# Single edits to a minibinder against a Nitrospina HPt domain protein

The starting design was a helical minibinder of 90 residues, modelled against a largely helical site on an HPt domain-containing protein from Nitrospina.

Target sequence: MNQPNPSPEKIPVLIPKELSPLIPGYLDDRRQDVERMRAFLEQNDFATLKNLAHMIKGSGASYGFEELSYLGEVLETAADNEPEKIKPTLERMVRYLDNVEIEYV

Starting design: NGERGAEFIMSLPPREKRLMARFVKELIEDGVDSVDEALERFIEFAEENGLDVSPEEAEEIASDLFDFKEMLEEVFPDKAEPILDDLASQ

Computed backbone of the complex, before any changes:
Amino acid sequence: MNQPNPSPEKIPVLIPKELSPLIPGYLDDRRQDVERMRAFLEQNDFATLKNLAHMIKGSGASYGFEELSYLGEVLETAADNEPEKIKPTLERMVRYLDNVEIEYV
Amino acid sequence: NGERGAEFIMSLPPREKRLMARFVKELIEDGVDSVDEALERFIEFAEENGLDVSPEEAEEIASDLFDFKEMLEEVFPDKAEPILDDLASQ
Repeated sequence: MNQPNPSPEKIPVLIPKELSPLIPGYLDDRRQDVERMRAFLEQNDFATLKNLAHMIKGSGASYGFEELSYLGEVLETAADNEPEKIKPTLERMVRYLDNVEIEYV
Repeated sequence: NGERGAEFIMSLPPREKRLMARFVKELIEDGVDSVDEALERFIEFAEENGLDVSPEEAEEIASDLFDFKEMLEEVFPDKAEPILDDLASQ
């Protein structure tokens, strides 16, 4: 059975056009947050990492980035209990940021 | 429309961006519904926070921020606070 080649997963996100000026900065800040959280992980600063993850969880859904909210929740929980999950989850966050495809509506 | 206010905020250095987001949040919380009141409040806010703005700049900024507030309340009434909190977290 010949299934079509899977496309690179592009993740469509519909965002009201009135927010478009905010979006590039929002996404750039999330990329910086990944780097900050990598540094906090190296320093074993789980409390600061947890606070940043909590903010990502809250803001992601507000803009329409539901996966960011989910990953923020995973990071927030992992900071308390499962630090080995932090690095893979940050890698997922980068892949999500690299693959979102925004449609302004 | 509120797009000019959003563009203005995003053009600012982090401290000023945080301050503008806080100002818009205060307008929402206090139920400010006129641009004249927003201007009066912005002039005082700018002085209290050391923002160096001319009277002409204050009028333009307050108008753009008021329009941004109106857009958030009209289009995103349940999400205005989380968006502003994100902008203020820079």

On the binder's first helix, Glu3, Ala6, Glu7 and Met10 lay along target Glu18, Pro21, Leu22 and Gly25. Met71 of the fourth helix met target Glu18, and Phe76, in the following loop, covered target Pro16 and Leu19. From the fifth helix, Lys79, Ile83 and Leu87 rested on target Ser62, Tyr63 and Leu22, respectively, while Asp86 lay against target Tyr26 and Ser59 and formed a salt bridge with Arg30. The binder's terminal Gln90 hydrogen-bonded to target Asp29.

Each round applied one edit to the reference, the best design up to that point. All structures were computed, and every effect on binding is a prediction drawn from them, not a measurement.

## 1. Leucine 87 to phenylalanine

With leucine 87 changed to phenylalanine, the binder was expected to bind less tightly. Leu87, in the fifth helix, had rested against target Leu22, whereas the variant could not be placed reliably on the target. Both side chains are hydrophobic, so the larger, more rigid ring may have been the difficulty.

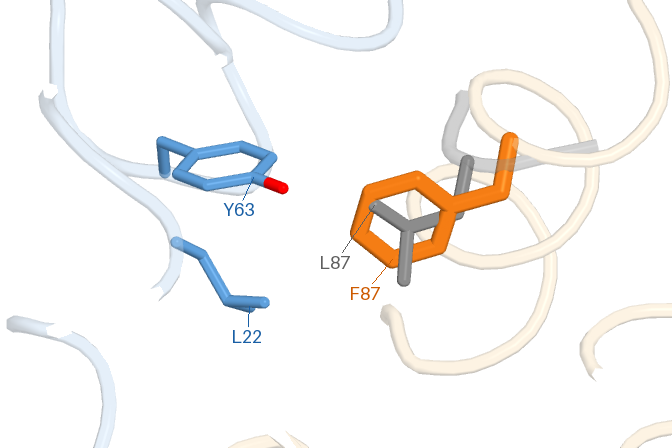
Leucine 87 to phenylalanine near target Leu22 and Tyr63, with the old side chain gray, the new one orange and target residues blue. Here and below, any dashes link polar atoms that lie close in one sampled model; the text follows the consensus of the predictions, so the two can differ.

## 2. Aspartate 86 to leucine

Following the edit of aspartate 86 to leucine, the binder was predicted to hold the target less tightly. Asp86 had touched target Tyr26 and Ser59 and paired with Arg30. No dependable complex emerged for the variant, but leucine cannot form that salt bridge and would probably leave the arginine without its partner.

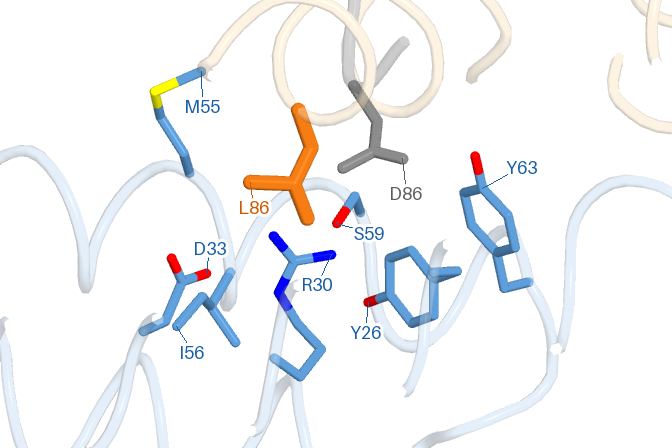
Aspartate 86 to leucine, with target residues including Tyr26, Arg30, Ser59 and Tyr63.

## 3. Glutamate 3 to aspartate

When glutamate 3 was changed to aspartate, predicted binding went up, and the variant became the reference. Glu3, early in the first helix, had lain against target Glu18; Asp3 instead made a hydrogen bond to it, backbone to backbone. The charge was unchanged, so the shorter side chain may have let the main chains settle closer together.

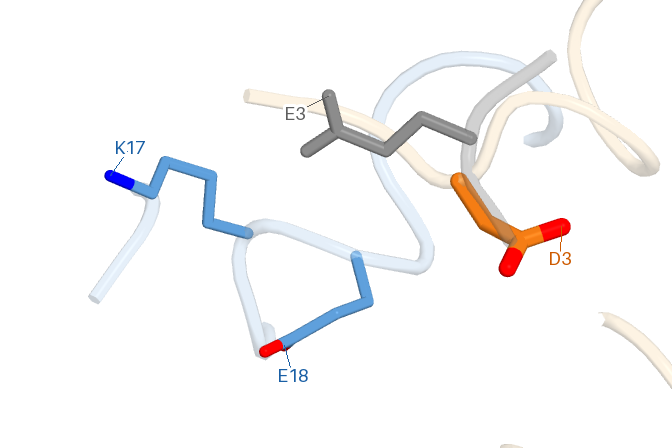
Glutamate 3 to aspartate beside target Lys17 and Glu18.

## 4. Aspartate 86 to histidine

Introduced into the reference, the edit of aspartate 86 to histidine produced a large loss in computed binding. Asp86 had bridged to target Arg30 and touched Tyr26, although it also sat near the like-charged Asp29. The variant's placement was uncertain. A bulkier, mostly neutral ring would ease the repulsion but forfeit the salt bridge, apparently a poor exchange.

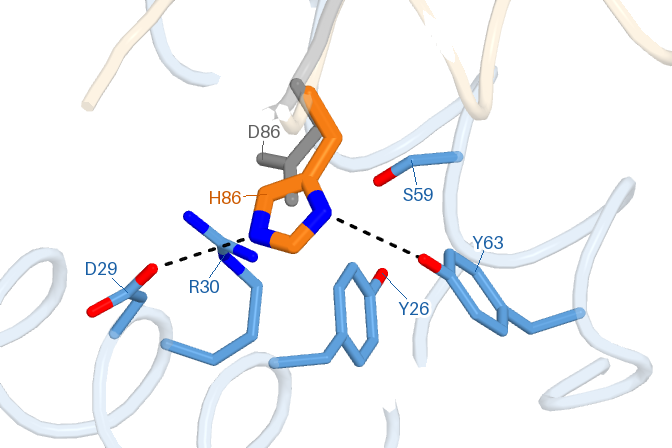
Aspartate 86 to histidine among target Tyr26, Asp29, Arg30, Ser59 and Tyr63.

## 5. Aspartate 3 to leucine

Relative to the reference, changing aspartate 3 to leucine seemed to disfavor complex formation strongly in the model. Asp3 had made the backbone hydrogen bond to target Glu18, and the variant found no convincing binding position. Leucine has the same backbone groups, so any effect on that bond would have been indirect, perhaps through its bulky, branched shape.

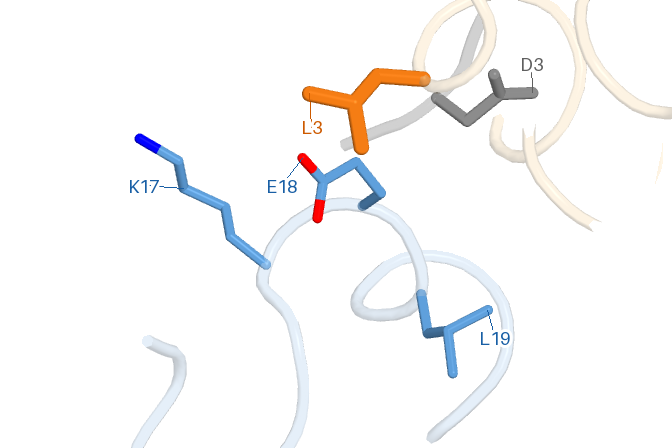
Aspartate 3 to leucine, laid onto the earlier design's pose near target Lys17, Glu18 and Leu19.

## 6. Methionine 71 to tryptophan

With methionine 71 changed to tryptophan, the binder was expected to bind far less tightly. Met71 had reached from the fourth helix to target Glu18 and Leu19. The variant gave no trustworthy complex, suggesting that a space suited to a slender, flexible chain could not take a broad indole ring.

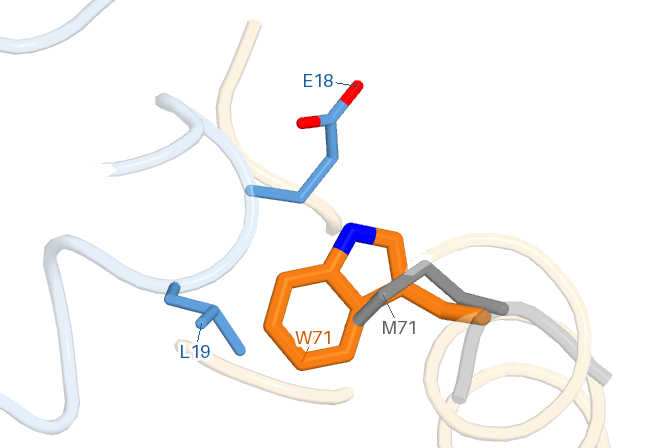
Methionine 71 to tryptophan, laid onto the earlier design's pose beside target Glu18 and Leu19.

## 7. Glycine 2 to valine

After glycine 2 was changed to valine, the binder was predicted to bind about as tightly as the reference, which was retained. Gly2, just ahead of the first helix, had only grazed target Lys17, Glu18, Ser20 and Pro21. Val2 settled against Pro21, and binder Pro82 gained contact with target Gly58, but this extra packing at the margins seemed to add little.

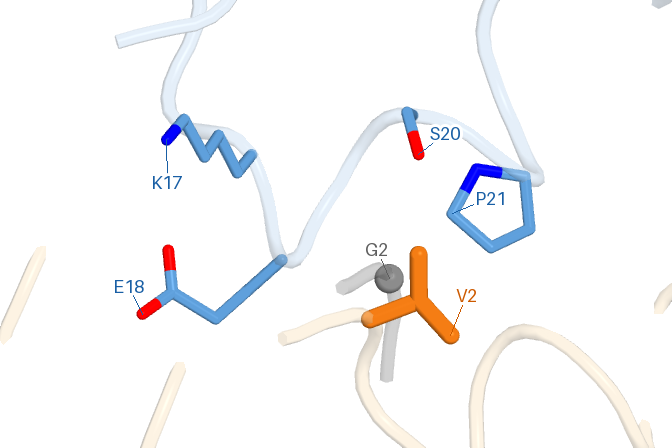
Glycine 2 to valine near target Lys17, Glu18, Ser20 and Pro21.

## 8. Isoleucine 83 to leucine

When isoleucine 83 was changed to leucine, predicted binding fell sharply. Ile83, in the fifth helix, had packed against target Ser62 and Tyr63, while the variant's docking was unresolved. These isomers differ in where the side chain branches, so the site probably depended on shape as well as hydrophobicity.

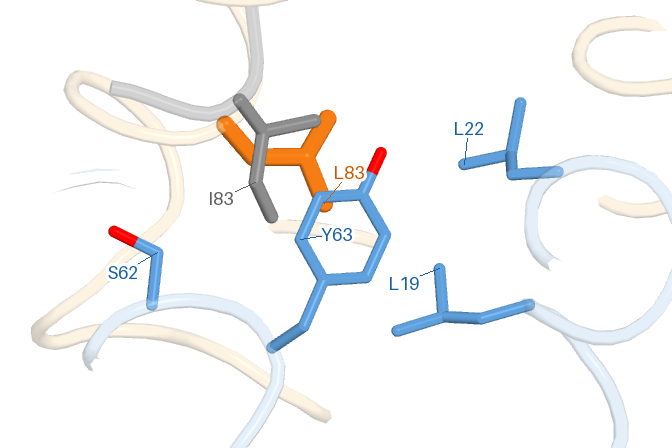
Isoleucine 83 to leucine among target Leu19, Leu22, Ser62 and Tyr63.

## 9. Aspartate 86 to glutamate

Changing aspartate 86 to glutamate in the reference produced a loss in computed binding. Glu86 kept the salt bridge to target Arg30, the contact with Tyr26 and the proximity to Asp29, and added packing against Arg30 and Ser59. Elsewhere, binder Asp3 lost its backbone hydrogen bond to target Glu18. The longer side chain may have nudged the whole binder. Together with the leucine and histidine results, this suggested that both charge and length mattered here.

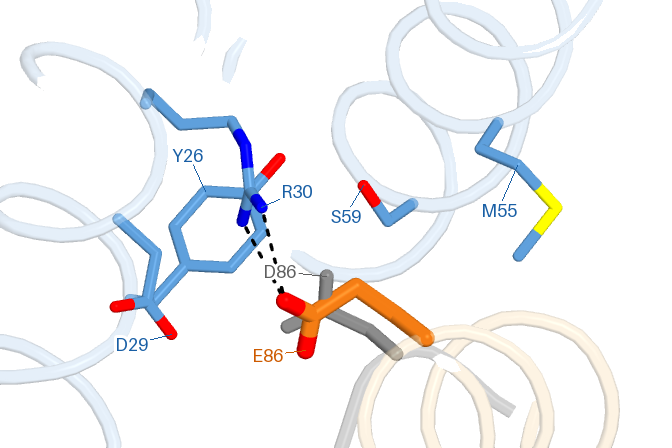
Aspartate 86 to glutamate among target Tyr26, Asp29, Arg30, Met55 and Ser59.

## 10. Proline 82 to lysine

Compared with the reference, the edit of proline 82 to lysine appeared to disfavor the modelled complex strongly. Pro82, in the fifth helix, had only brushed target Gly58, Ser59 and Ser62, and the variant could not be positioned with confidence. Such light contacts did not explain the result; crowding by the long lysine or loss of proline's backbone constraint were both possible.

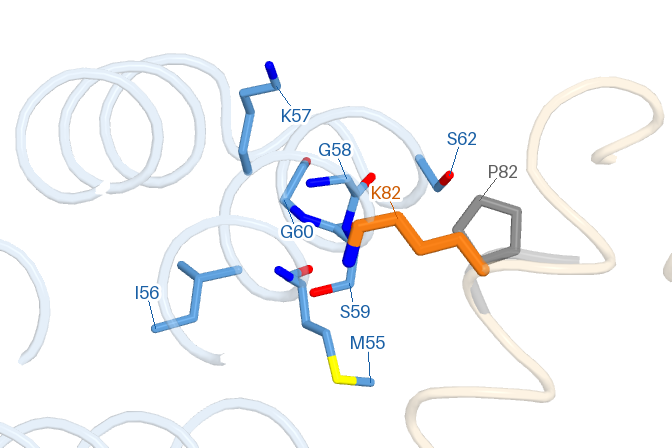
Proline 82 to lysine, laid onto the earlier design's pose near target residues including Gly58, Ser59 and Ser62.

## 11. Valine 75 to lysine

With valine 75 changed to lysine, the binder was expected to bind far more tightly, and this variant became the reference. Val75, in the fourth helix, had made no consistent contact with the target. Lys75 lay along target Glu18 and formed a salt bridge with it, its length and positive charge plausibly supplying what valine lacked.

The wider interface also shifted. Binder Phe76 gained contact with target Glu18, and binder Asp86 both packed against and hydrogen-bonded to target Tyr63. Meanwhile, binder Asp3 lost its backbone bond to Glu18, and binder Leu87 left target Leu22. The predicted gain may therefore have reflected more than the new charge pair.

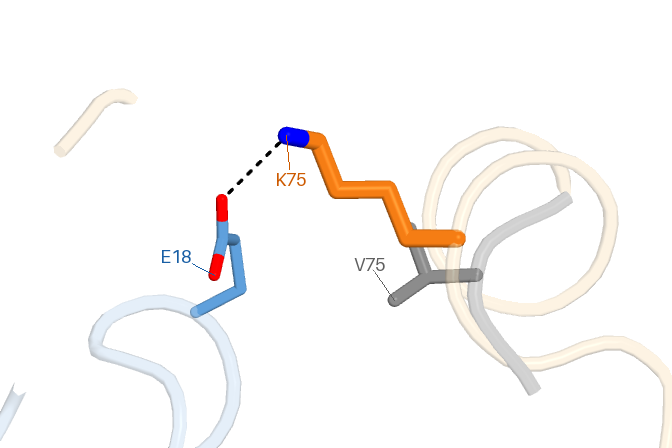
Valine 75 to lysine beside target Glu18.

## 12. Aspartate 3 to methionine

Following the edit of aspartate 3 to methionine, the binder was predicted to bind more tightly, and the edit was carried forward. Asp3 by then only skimmed target Glu18 and Pro21, whereas Met3 packed against both. Hydrophobicity alone was an unlikely explanation, given the result with leucine. Methionine's unbranched chain may have fitted better, although leucine had been tested before Lys75 was present, when there was still a backbone bond to lose.

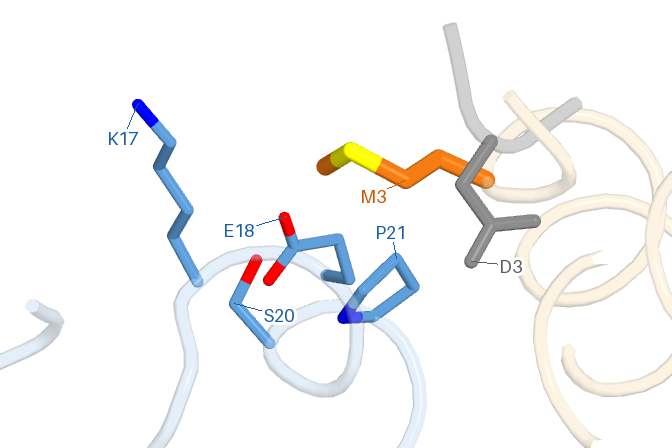
Aspartate 3 to methionine near target Lys17, Glu18, Ser20 and Pro21.

## 13. Lysine 75 to histidine

When lysine 75 was changed to histidine, predicted binding dropped steeply. The packing and salt bridge with target Glu18 gave way to a faint contact, and binder Asp86 lost its hold on target Tyr63. Shorter and largely uncharged, histidine undid much of what lysine had brought, supporting the inference that this position needed reach and positive charge.

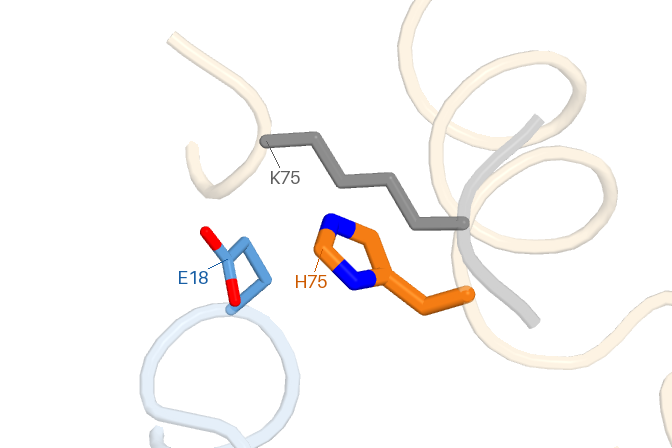
Lysine 75 to histidine beside target Glu18.

## 14. Phenylalanine 76 to proline

Introduced into the reference, the edit of phenylalanine 76 to proline produced a loss in modelled binding. Phe76 had covered target Pro16, Glu18 and Leu19, while Pro76 made no lasting contact. Binder Lys75 also lost its packing and salt bridge with Glu18, and binder Asp86 left target Ser59, although binder Asn1 gained contact with Glu18. Removing the aromatic ring and constraining the loop probably unsettled the neighboring lysine.

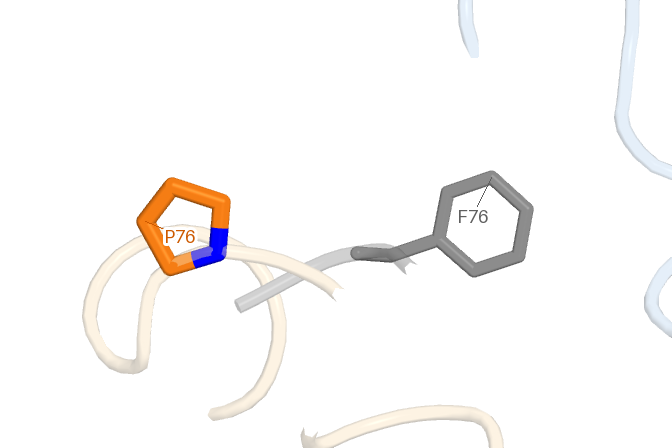
Phenylalanine 76 to proline, with the old binder laid onto the new pose and no target residue close enough to be drawn.

## 15. Phenylalanine 76 to tyrosine

Relative to the reference, changing phenylalanine 76 to tyrosine seemed to leave predicted complex formation essentially unaffected, and phenylalanine was kept. Tyr76 still rested on target Pro16 and hydrogen-bonded to Glu18, but no longer packed against Glu18 or Leu19. Binder Lys79 gained a hydrogen bond to the backbone of target Ser62. The polar gains may have roughly balanced the lost packing.

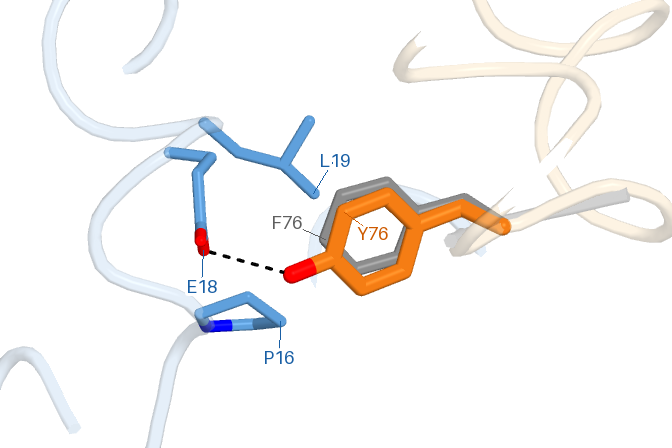
Phenylalanine 76 to tyrosine among target Pro16, Glu18 and Leu19.

## 16. Glutamine 90 to arginine

With glutamine 90 changed to arginine, the binder was expected to bind about as tightly as before, so the reference stood. In that design, the terminal Gln90 only lightly touched target Asp29 and Arg30. Arg90 packed against Asp29 and formed a salt bridge with it, but also approached target Arg30 and Arg36, whose positive charges may have cancelled the benefit.

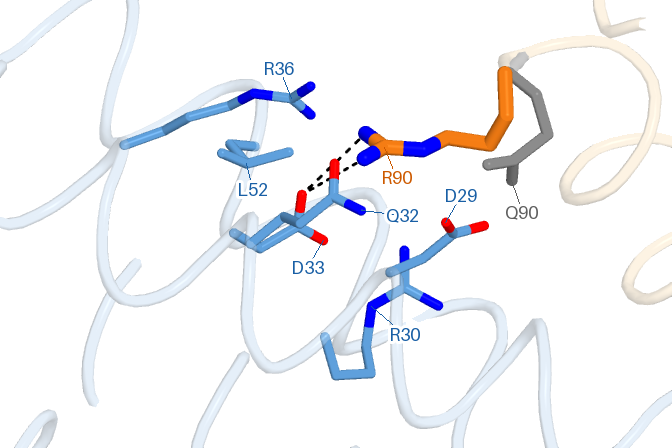
Glutamine 90 to arginine, with target residues including Asp29, Arg30 and Arg36.

## The final design and what the target favored

The best design overall came from round 12. It differed from the start by glutamate 3 to methionine, reached by way of aspartate, and valine 75 to lysine. It was predicted to bind far better than the starting design, with a confidently modelled interface.

Final design: NGMRGAEFIMSLPPREKRLMARFVKELIEDGVDSVDEALERFIEFAEENGLDVSPEEAEEIASDLFDFKEMLEEKFPDKAEPILDDLASQ

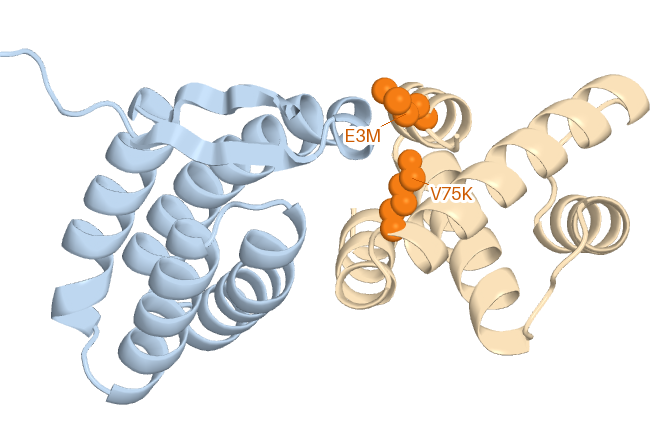
The whole final complex, with the target pale blue, the binder pale orange and the side chains that differ from the start as orange spheres.

Around target Glu18, the predictions favored a long, positive side chain at binder position 75, flexible methionines at 3 and 71, and an aromatic ring at 76 over target Pro16. Binder Ala6, Glu7, Met10 and Phe68 together covered target Pro21 and Leu22, though these positions were never varied. Along the fifth helix, the predictions favored proline at 82 beside target Ser62, isoleucine at 83 against target Leu19 and Tyr63, and a short acid at 86, pairing with target Arg30 and hydrogen-bonding to Tyr63.

The models argued against large rings at binder positions 71 and 87, leucine at 3 or 83, histidine at 75, proline at 76, lysine at 82, and a longer or uncharged residue at 86. Extra contacts at the chain ends, at positions 2 and 90, brought no predicted advantage. Overall, the predictions favored closely fitting side chains, with opposite charges placed to meet target Glu18 and Arg30.